The target is a RidA family protein from Parasphingopyxis.

Target sequence: MHLERVHVSDDAERQLGFSQAVKVGETLWVSGAVSWDENLNPLHVGDMVGQMRQIYGALGELLKRFDRGMDAIVKETVFATDLDLALKNTEVRRDFFPDDKFPASTWVEVKRLAHPDLLLEVEIVAQL

Starting nanobody, numbered sequentially along the chain: EVQLVESGGGLVQAGGSLRLSCVASGITIGSHFMAWYRQPPGNERDWVATIWSELTVYADSVKGRFTVSRDNAKNTLYLQMNSLEPEDTATYYCWDNKNNIWGQGTLVTVSS

Folding the sequences together gives this model.
């Protein structure tokens, strides 16, 4: 089976021990996306809507590298530090999933994410 | 002006310990993605250890012997080096990813 590792921030991924995504055949396995810049500085601190837009925007940019859109996402898992706040703002996602083509989805509350200024993390599996 | 200044290097016998310091000025290092690198004589600069928020990660060659930490009250990054070996001889550099700033380095020499 052919494996291809996909990177966005090569140095950070090597140092922290992960790949942004791994392509196995026509399936793309993506590490959790969070609201940060290329230097791992959190963005939209204290702003759930801003973090949602940053995250889904970044996932869309990753999928463009494979000539695919957000409808390639078959499964997502959403980790939130404040699940009530996250669920209150789910309408933001309609800007990213046209024609209500939402993936299979799991939402859970977690005690913390890798950085205290991160409110939301979304991991996906996409079919290319 | 943003500066990183390393100190604490010197000559030490194999099996010994040293603690390196990297004092930042002009910025607050907080939870920055920061790392220690080292450049052995006549060789390329090699990654040693990384700290990001509370996460620490180590190169295989130093795992279990070196510990990276930071003290935000002193705006300082540390590298505790134990069980030093002659192959740890290098100039050690502190790096801040956010500003892409390096210190000038501190020399560590481990005698056999």
């Amino acid at each position: 089976m052919h494996l291809e590792r996909v990177h966005v921030s090569d140095d950070a991924e090597r140092q922290l021990g992960f790949s942004q995504a791994v392509k196995v055949g026509e399936t793309l396995w993506v590490s959790g996306a969070v609201s940060w810049d290329e230097n791992l500085n959190p963005l939209h601190v204290g702003d759930m809507v801003g973090q949602m837009r940053q995250i889904y925007g970044a996932l869309g940019e990753l999928l463009k590298r494979f000539d695919r859109g957000m409808d390639a996402i078959v499964k997502e898992t959403v980790f939130a530090t404040d699940l009530d706040l996250a669920l209150k703002n789910t309408e933001v996602r309609r800007d990213f999933f046209p024609d209500d083509k939402f993936p299979a989805s799991t939402w859970v509350e977690v005690k913390r994410l890798a950085h205290p200024d991160l409110l939301l993390e979304v991991e996906i599996v996409a079919q290319l | 002006e943003v500066q990183l200044v390393e100190s604490g290097g010197g000559l030490v016998q194999a099996g010994g310990s040293l603690r390196l310091s990297c004092v930042a000025s002009g910025i607050t290092i907080g939870s920055h993605f920061m790392a220690w690198y080292r450049q052995p004589p006549g060789n390329e600069r090699d990654w040693v250890a990384t700290i990001w928020s509370e996460l620490t990660v180590y190169a295989d060659s130093v795992k279990g012997r070196f510990t990276v930490s930071r003290d935000n009250a002193k705006n300082t990054l540390y590298l505790q080096m134990n069980s030093l070996e002659p192959e740890d001889t290098a100039t050690y550099y502190c790096w801040d990813n956010k500003n892409n700033i390096w210190g000038q380095g501190t020399l560590v020499t481990v005698s056999s």

Every structure and outcome here reflects a computer prediction of the interface, and none is a lab measurement.

What happens when the binder takes three CDR2 swaps at once, W52F, E54Q and V57T? The starting design cannot be placed reliably on the target, so the old residues have no known partners. The modelled interface deteriorates. The swaps shrink an aromatic, remove a charge and add a hydroxyl, but with placement still uncertain, no contact explains the result. The starting design remains the parent sequence, the running best on which each round builds.

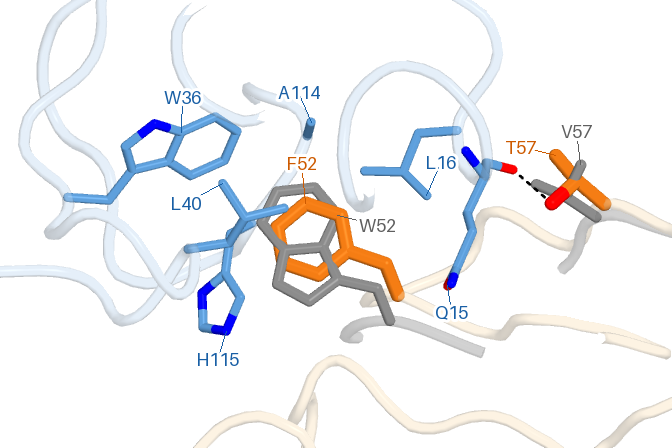
Binder swaps W52F and V57T, with old side chains in gray, new ones in orange, and target residues including L16, W36 and L40 in blue. In every panel, a dashed line is a polar contact in that particular model; the text counts only contacts that most of the models share.

What about W52I alone, trading the binder's tryptophan for a smaller, branched side chain? Again the modelled interface deteriorates. Lost aromatic surface may matter, though there is no trustworthy structure to confirm it.

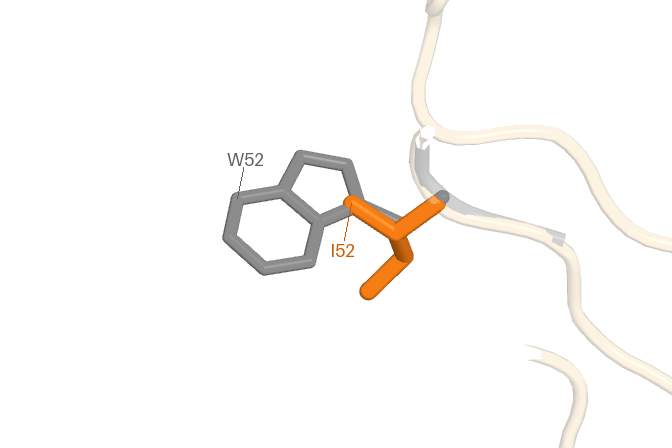
Binder swap W52I, with the old binder laid onto the new pose.

In the binder's CDR1, what does F33L do? Replacing the ring with leucine makes the modelled interface deteriorate. Neither version settles on a clear site, so the cause stays open.

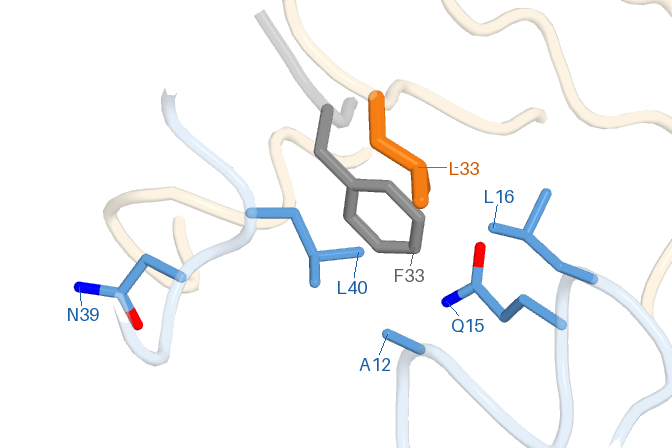
Binder swap F33L, with target residues including A12, L16 and L40.

How does the binder's CDR2 respond to T50E, L55A and V57F, which add a charge, trim a leucine and introduce a ring? The modelled interface deteriorates, and no single swap can be blamed.

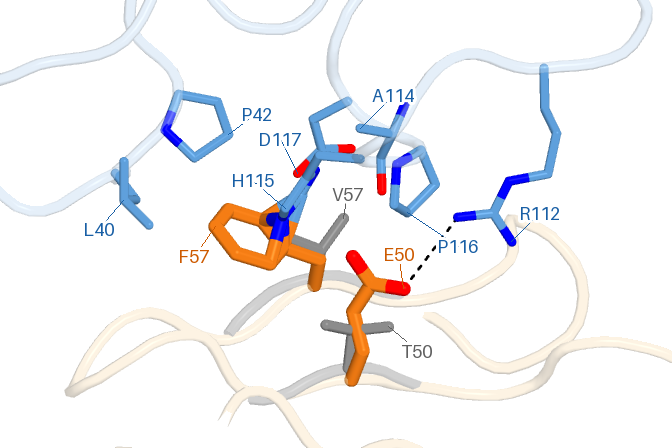
Binder swaps V57F and T50E near target residues including R112 and H115, with the old binder laid onto the new pose.

What if S31H puts an imidazole in place of a small hydroxyl in the binder's CDR1? This round also sees the modelled interface deteriorate, with no dependable contacts to say why.

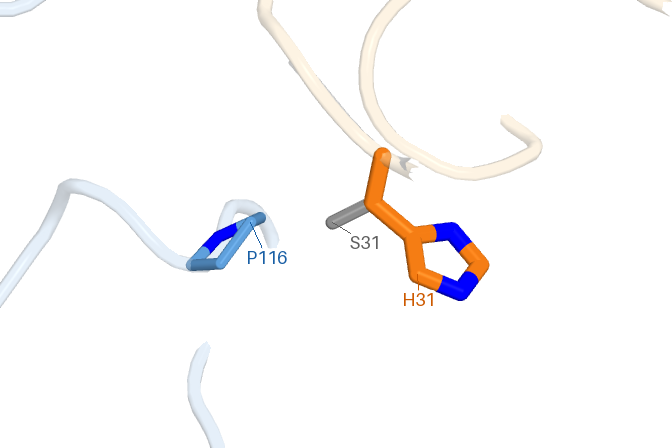
Binder swap S31H near target P116, with the old binder laid onto the new pose.

What comes of combining S31Q, T50H and W52V across the binder's CDR1 and CDR2? With two polar residues enlarged and the tryptophan cut down, the modelled interface deteriorates. The binder's position remains unresolved.

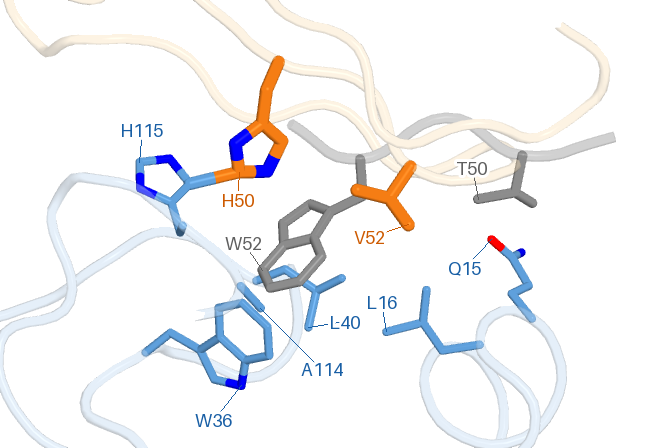
Binder swaps W52V and T50H, with target residues including Q15, L16 and W36.

How about a swap in each binder loop, S31Y, W52I and K98N? The modelled interface deteriorates, still without a reliable placement. W52I is unfavorable alone, but the parts played by the other two are unknown. The parent sequence is still the starting design.

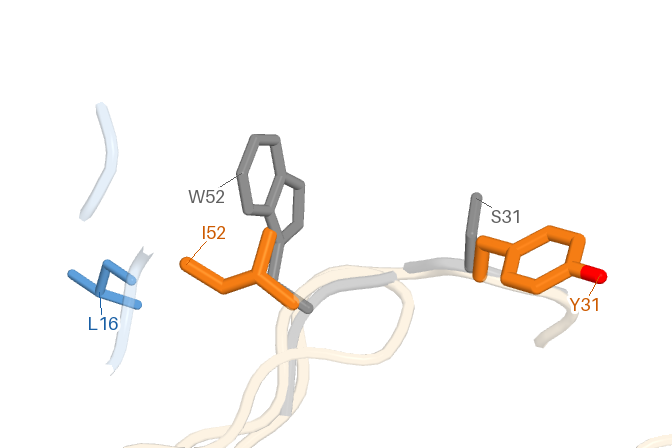
Binder swaps W52I and S31Y near target L16, with the old binder laid onto the new pose.

What do E54Y and L55W in the binder's CDR2 do alongside N97R in CDR3? None of the old residues has an assignable partner. The modelled interface improves greatly, and the binder now has a defined site. Its Y54 lies against target R112, A114, H115 and P116, while its W55 meets target L16. Binder R97 forms a salt bridge with target D11 and both touches and hydrogen-bonds to target N39. Broad aromatic surfaces and a complementary charge plausibly anchor the binder, though this round cannot divide the credit. All three swaps enter the parent sequence.

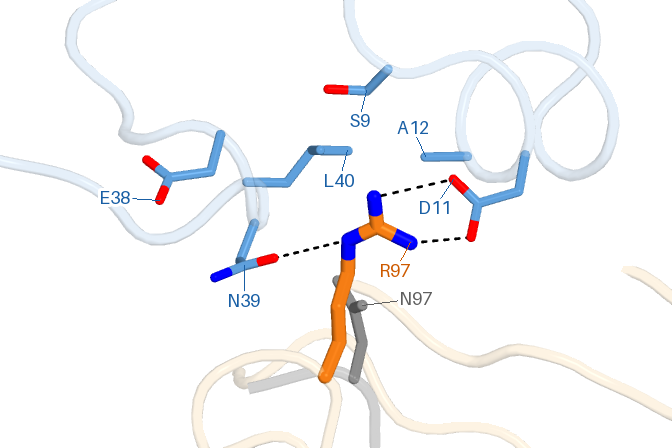
Binder swap N97R, with target residues including D11 and N39.

What follows from R97Y, which replaces the binder arginine paired with target D11 and N39? The modelled interface deteriorates sharply. Tyrosine still rests against N39, but the salt bridge and hydrogen bond are gone. Elsewhere, target Q15 gains contact with binder F33 and loses it with binder V57. A neutral ring probably cannot stand in for a positive charge facing an aspartate.

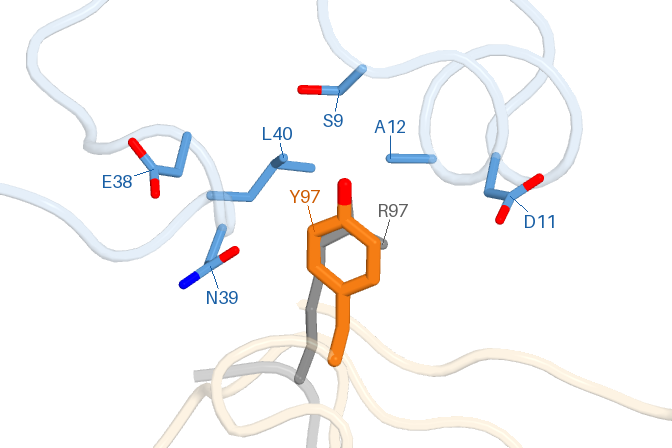
Binder swap R97Y, with target residues including D11 and N39.

What if the binder takes F33L together with the reversions Y54E and W55L? In the parent sequence, F33 touches target A12, L16 and L40, Y54 covers target R112 and A114 through P116, and W55 touches target L16. The result is a large deterioration of the modelled interface.

Binder L33 only grazes its neighbors, E54 trades the ring's packing for a salt bridge to target R112, and L55 still reaches target L16. Target Q15 also loses its hydrogen bond to binder W47 and its contact with binder V57. Removing three aromatics likely leaves a looser fit, though their individual costs are entangled.

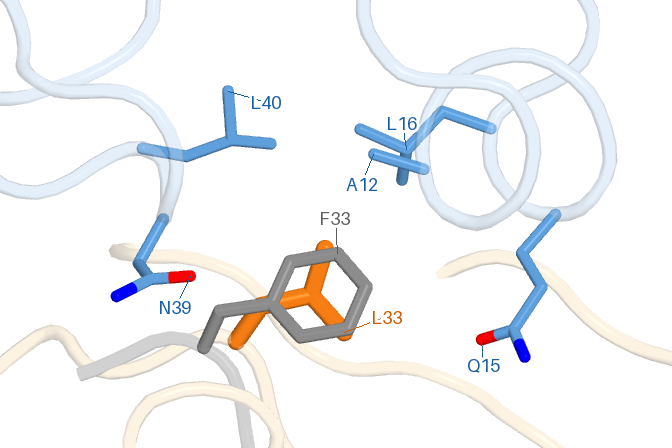
Binder swap F33L, with target residues including A12, L16 and L40.

Binder V57 in CDR2 sits against Q15 and L16 on a target helix, so what does V57Y do? The modelled interface improves, and the swap joins the parent sequence. Tyrosine keeps both partners, perhaps covering them more fully than valine can. Its neighbors adjust too: binder W55 gains a hydrogen bond to the backbone of target A114 and loses its packing with target L16, while binder Y54 eases off target A114 and H115. The gain may therefore owe something to the loop resettling.

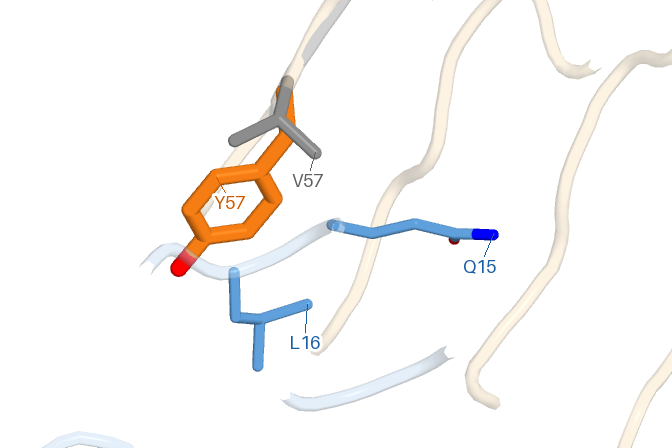
Binder swap V57Y, with target Q15 and L16.

What happens when R97N restores the binder's original asparagine in place of the arginine that engages target D11 and N39? The modelled interface deteriorates badly. Like tyrosine, asparagine touches N39 but makes neither the salt bridge nor the hydrogen bond, and a new contact between binder W52 and target L16 does not compensate. Two very different neutral residues share the same loss, which points to arginine's charge and reach.

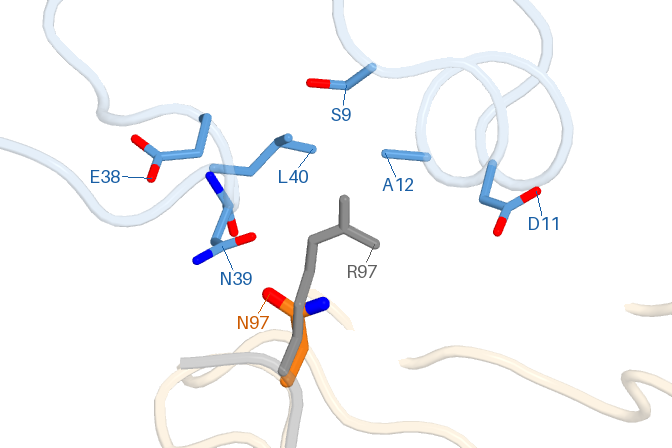
Binder swap R97N, with target residues including D11 and N39.

Binder S53 in CDR2 hydrogen-bonds to the backbone of target A114 and leans on target H115, so what is the effect of S53G? The modelled interface improves. Glycine itself only brushes target A114, H115 and P116, but the contacts around it shift. Binder S31 now bonds to target H115 through its backbone instead of its side chain. Binder T50 nestles against target Q15 and moves its hydrogen bond to that residue's backbone, while binder W47 loses its bond to Q15. Glycine's small size or backbone freedom may let the loops seat better, and it is carried forward.

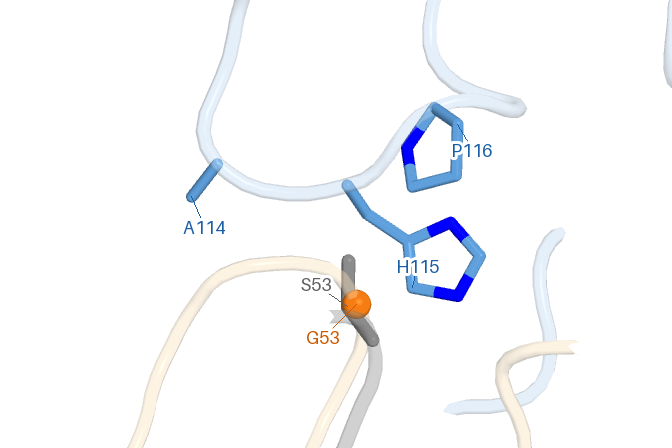
Binder swap S53G, with target A114, H115 and P116.

And G53Y, which puts a large ring where the binder's glycine skims target A114, H115 and P116? Here the modelled interface deteriorates steeply. Tyrosine does press against H115 and P116, but binder S31, W47 and T50 return to their earlier hydrogen bonds. Glycine beats both serine and tyrosine, suggesting that room for the surrounding residues to settle matters more here than direct contact.

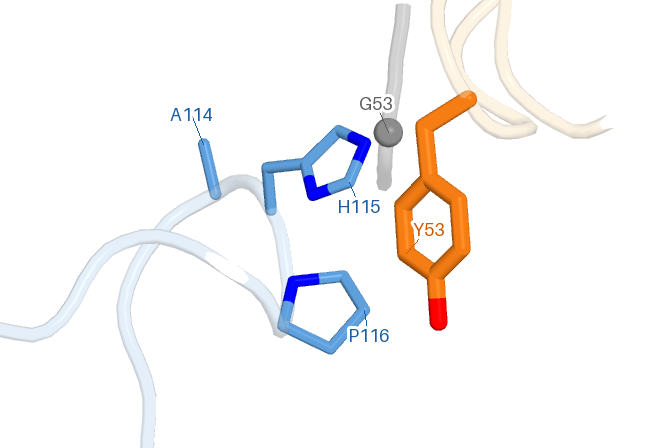
Binder swap G53Y, with target A114, H115 and P116.

What does T50I do to a binder CDR2 threonine that touches target Q15 and L16 and hydrogen-bonds to the Q15 backbone? The modelled interface deteriorates by a wide margin. Isoleucine keeps only the packing against Q15. Binder F33, W47 and W55 also lose contact with target A12, Q15 and F18, respectively. The missing hydroxyl and added bulk probably disturb the fit along the target helix.

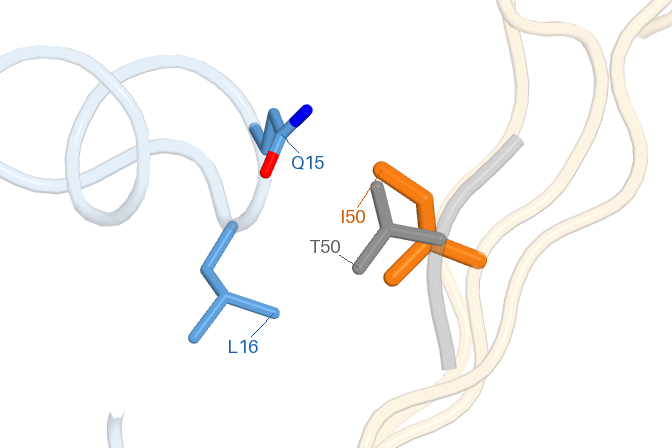
Binder swap T50I, with target Q15 and L16.

How does Y54E fare on its own? In the parent sequence, this binder tyrosine lies across target R112, A114, H115 and P116 and shares a backbone-to-backbone hydrogen bond with A114. The modelled interface deteriorates heavily. Glutamate makes only a salt bridge to target R112, and binder T50 loses its packing and its bond to the target backbone, although binder S31, W47 and T50 regain side-chain hydrogen bonds. One charge pair, possibly exposed to water, seems a poor exchange for a ring that covers the loop.

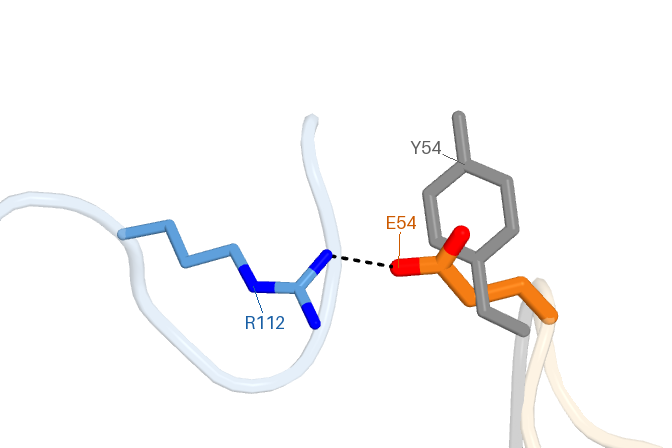
Binder swap Y54E near target R112, with the old binder laid onto the new pose.

The best design overall carries S53G, E54Y, L55W, V57Y and N97R. Its interface is confidently predicted and greatly improved over the start.

Final sequence: EVQLVESGGGLVQAGGSLRLSCVASGITIGSHFMAWYRQPPGNERDWVATIWGYWTYYADSVKGRFTVSRDNAKNTLYLQMNSLEPEDTATYYCWDRKNNIWGQGTLVTVSS

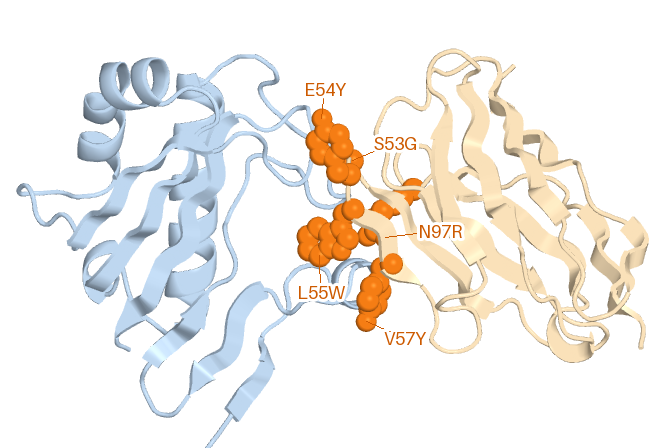
The final complex, with the target in pale blue, the binder in pale orange, and side chains that differ from the start as orange spheres.

The predictions favor a binder that lays aromatics over two parts of this target: the helix bearing Q15 and L16, and the loop from R112 to P116. On the binder, Y54 covers that loop, Y57 meets target Q15, L16 and G17, and W55 touches target L16 and F18 while bonding to the L16 backbone. Binder W52 nestles among target L16, W36, L40, A114, H115 and L118, and binder F33 contacts target A12, L16 and L40. The case for F33, W52 and W55 is less direct, since none is swapped alone once the binder has a defined site.

Around those rings, the predictions favor a long, positive arginine at binder position 97 to reach target D11, a small hydroxyl-bearing threonine at 50 for the backbone of target Q15, and glycine at 53. They disfavor neutral replacements at 97, bulk at 53, a larger nonpolar side chain at 50, and giving up the ring at 54 for an acid, even one that finds a salt bridge.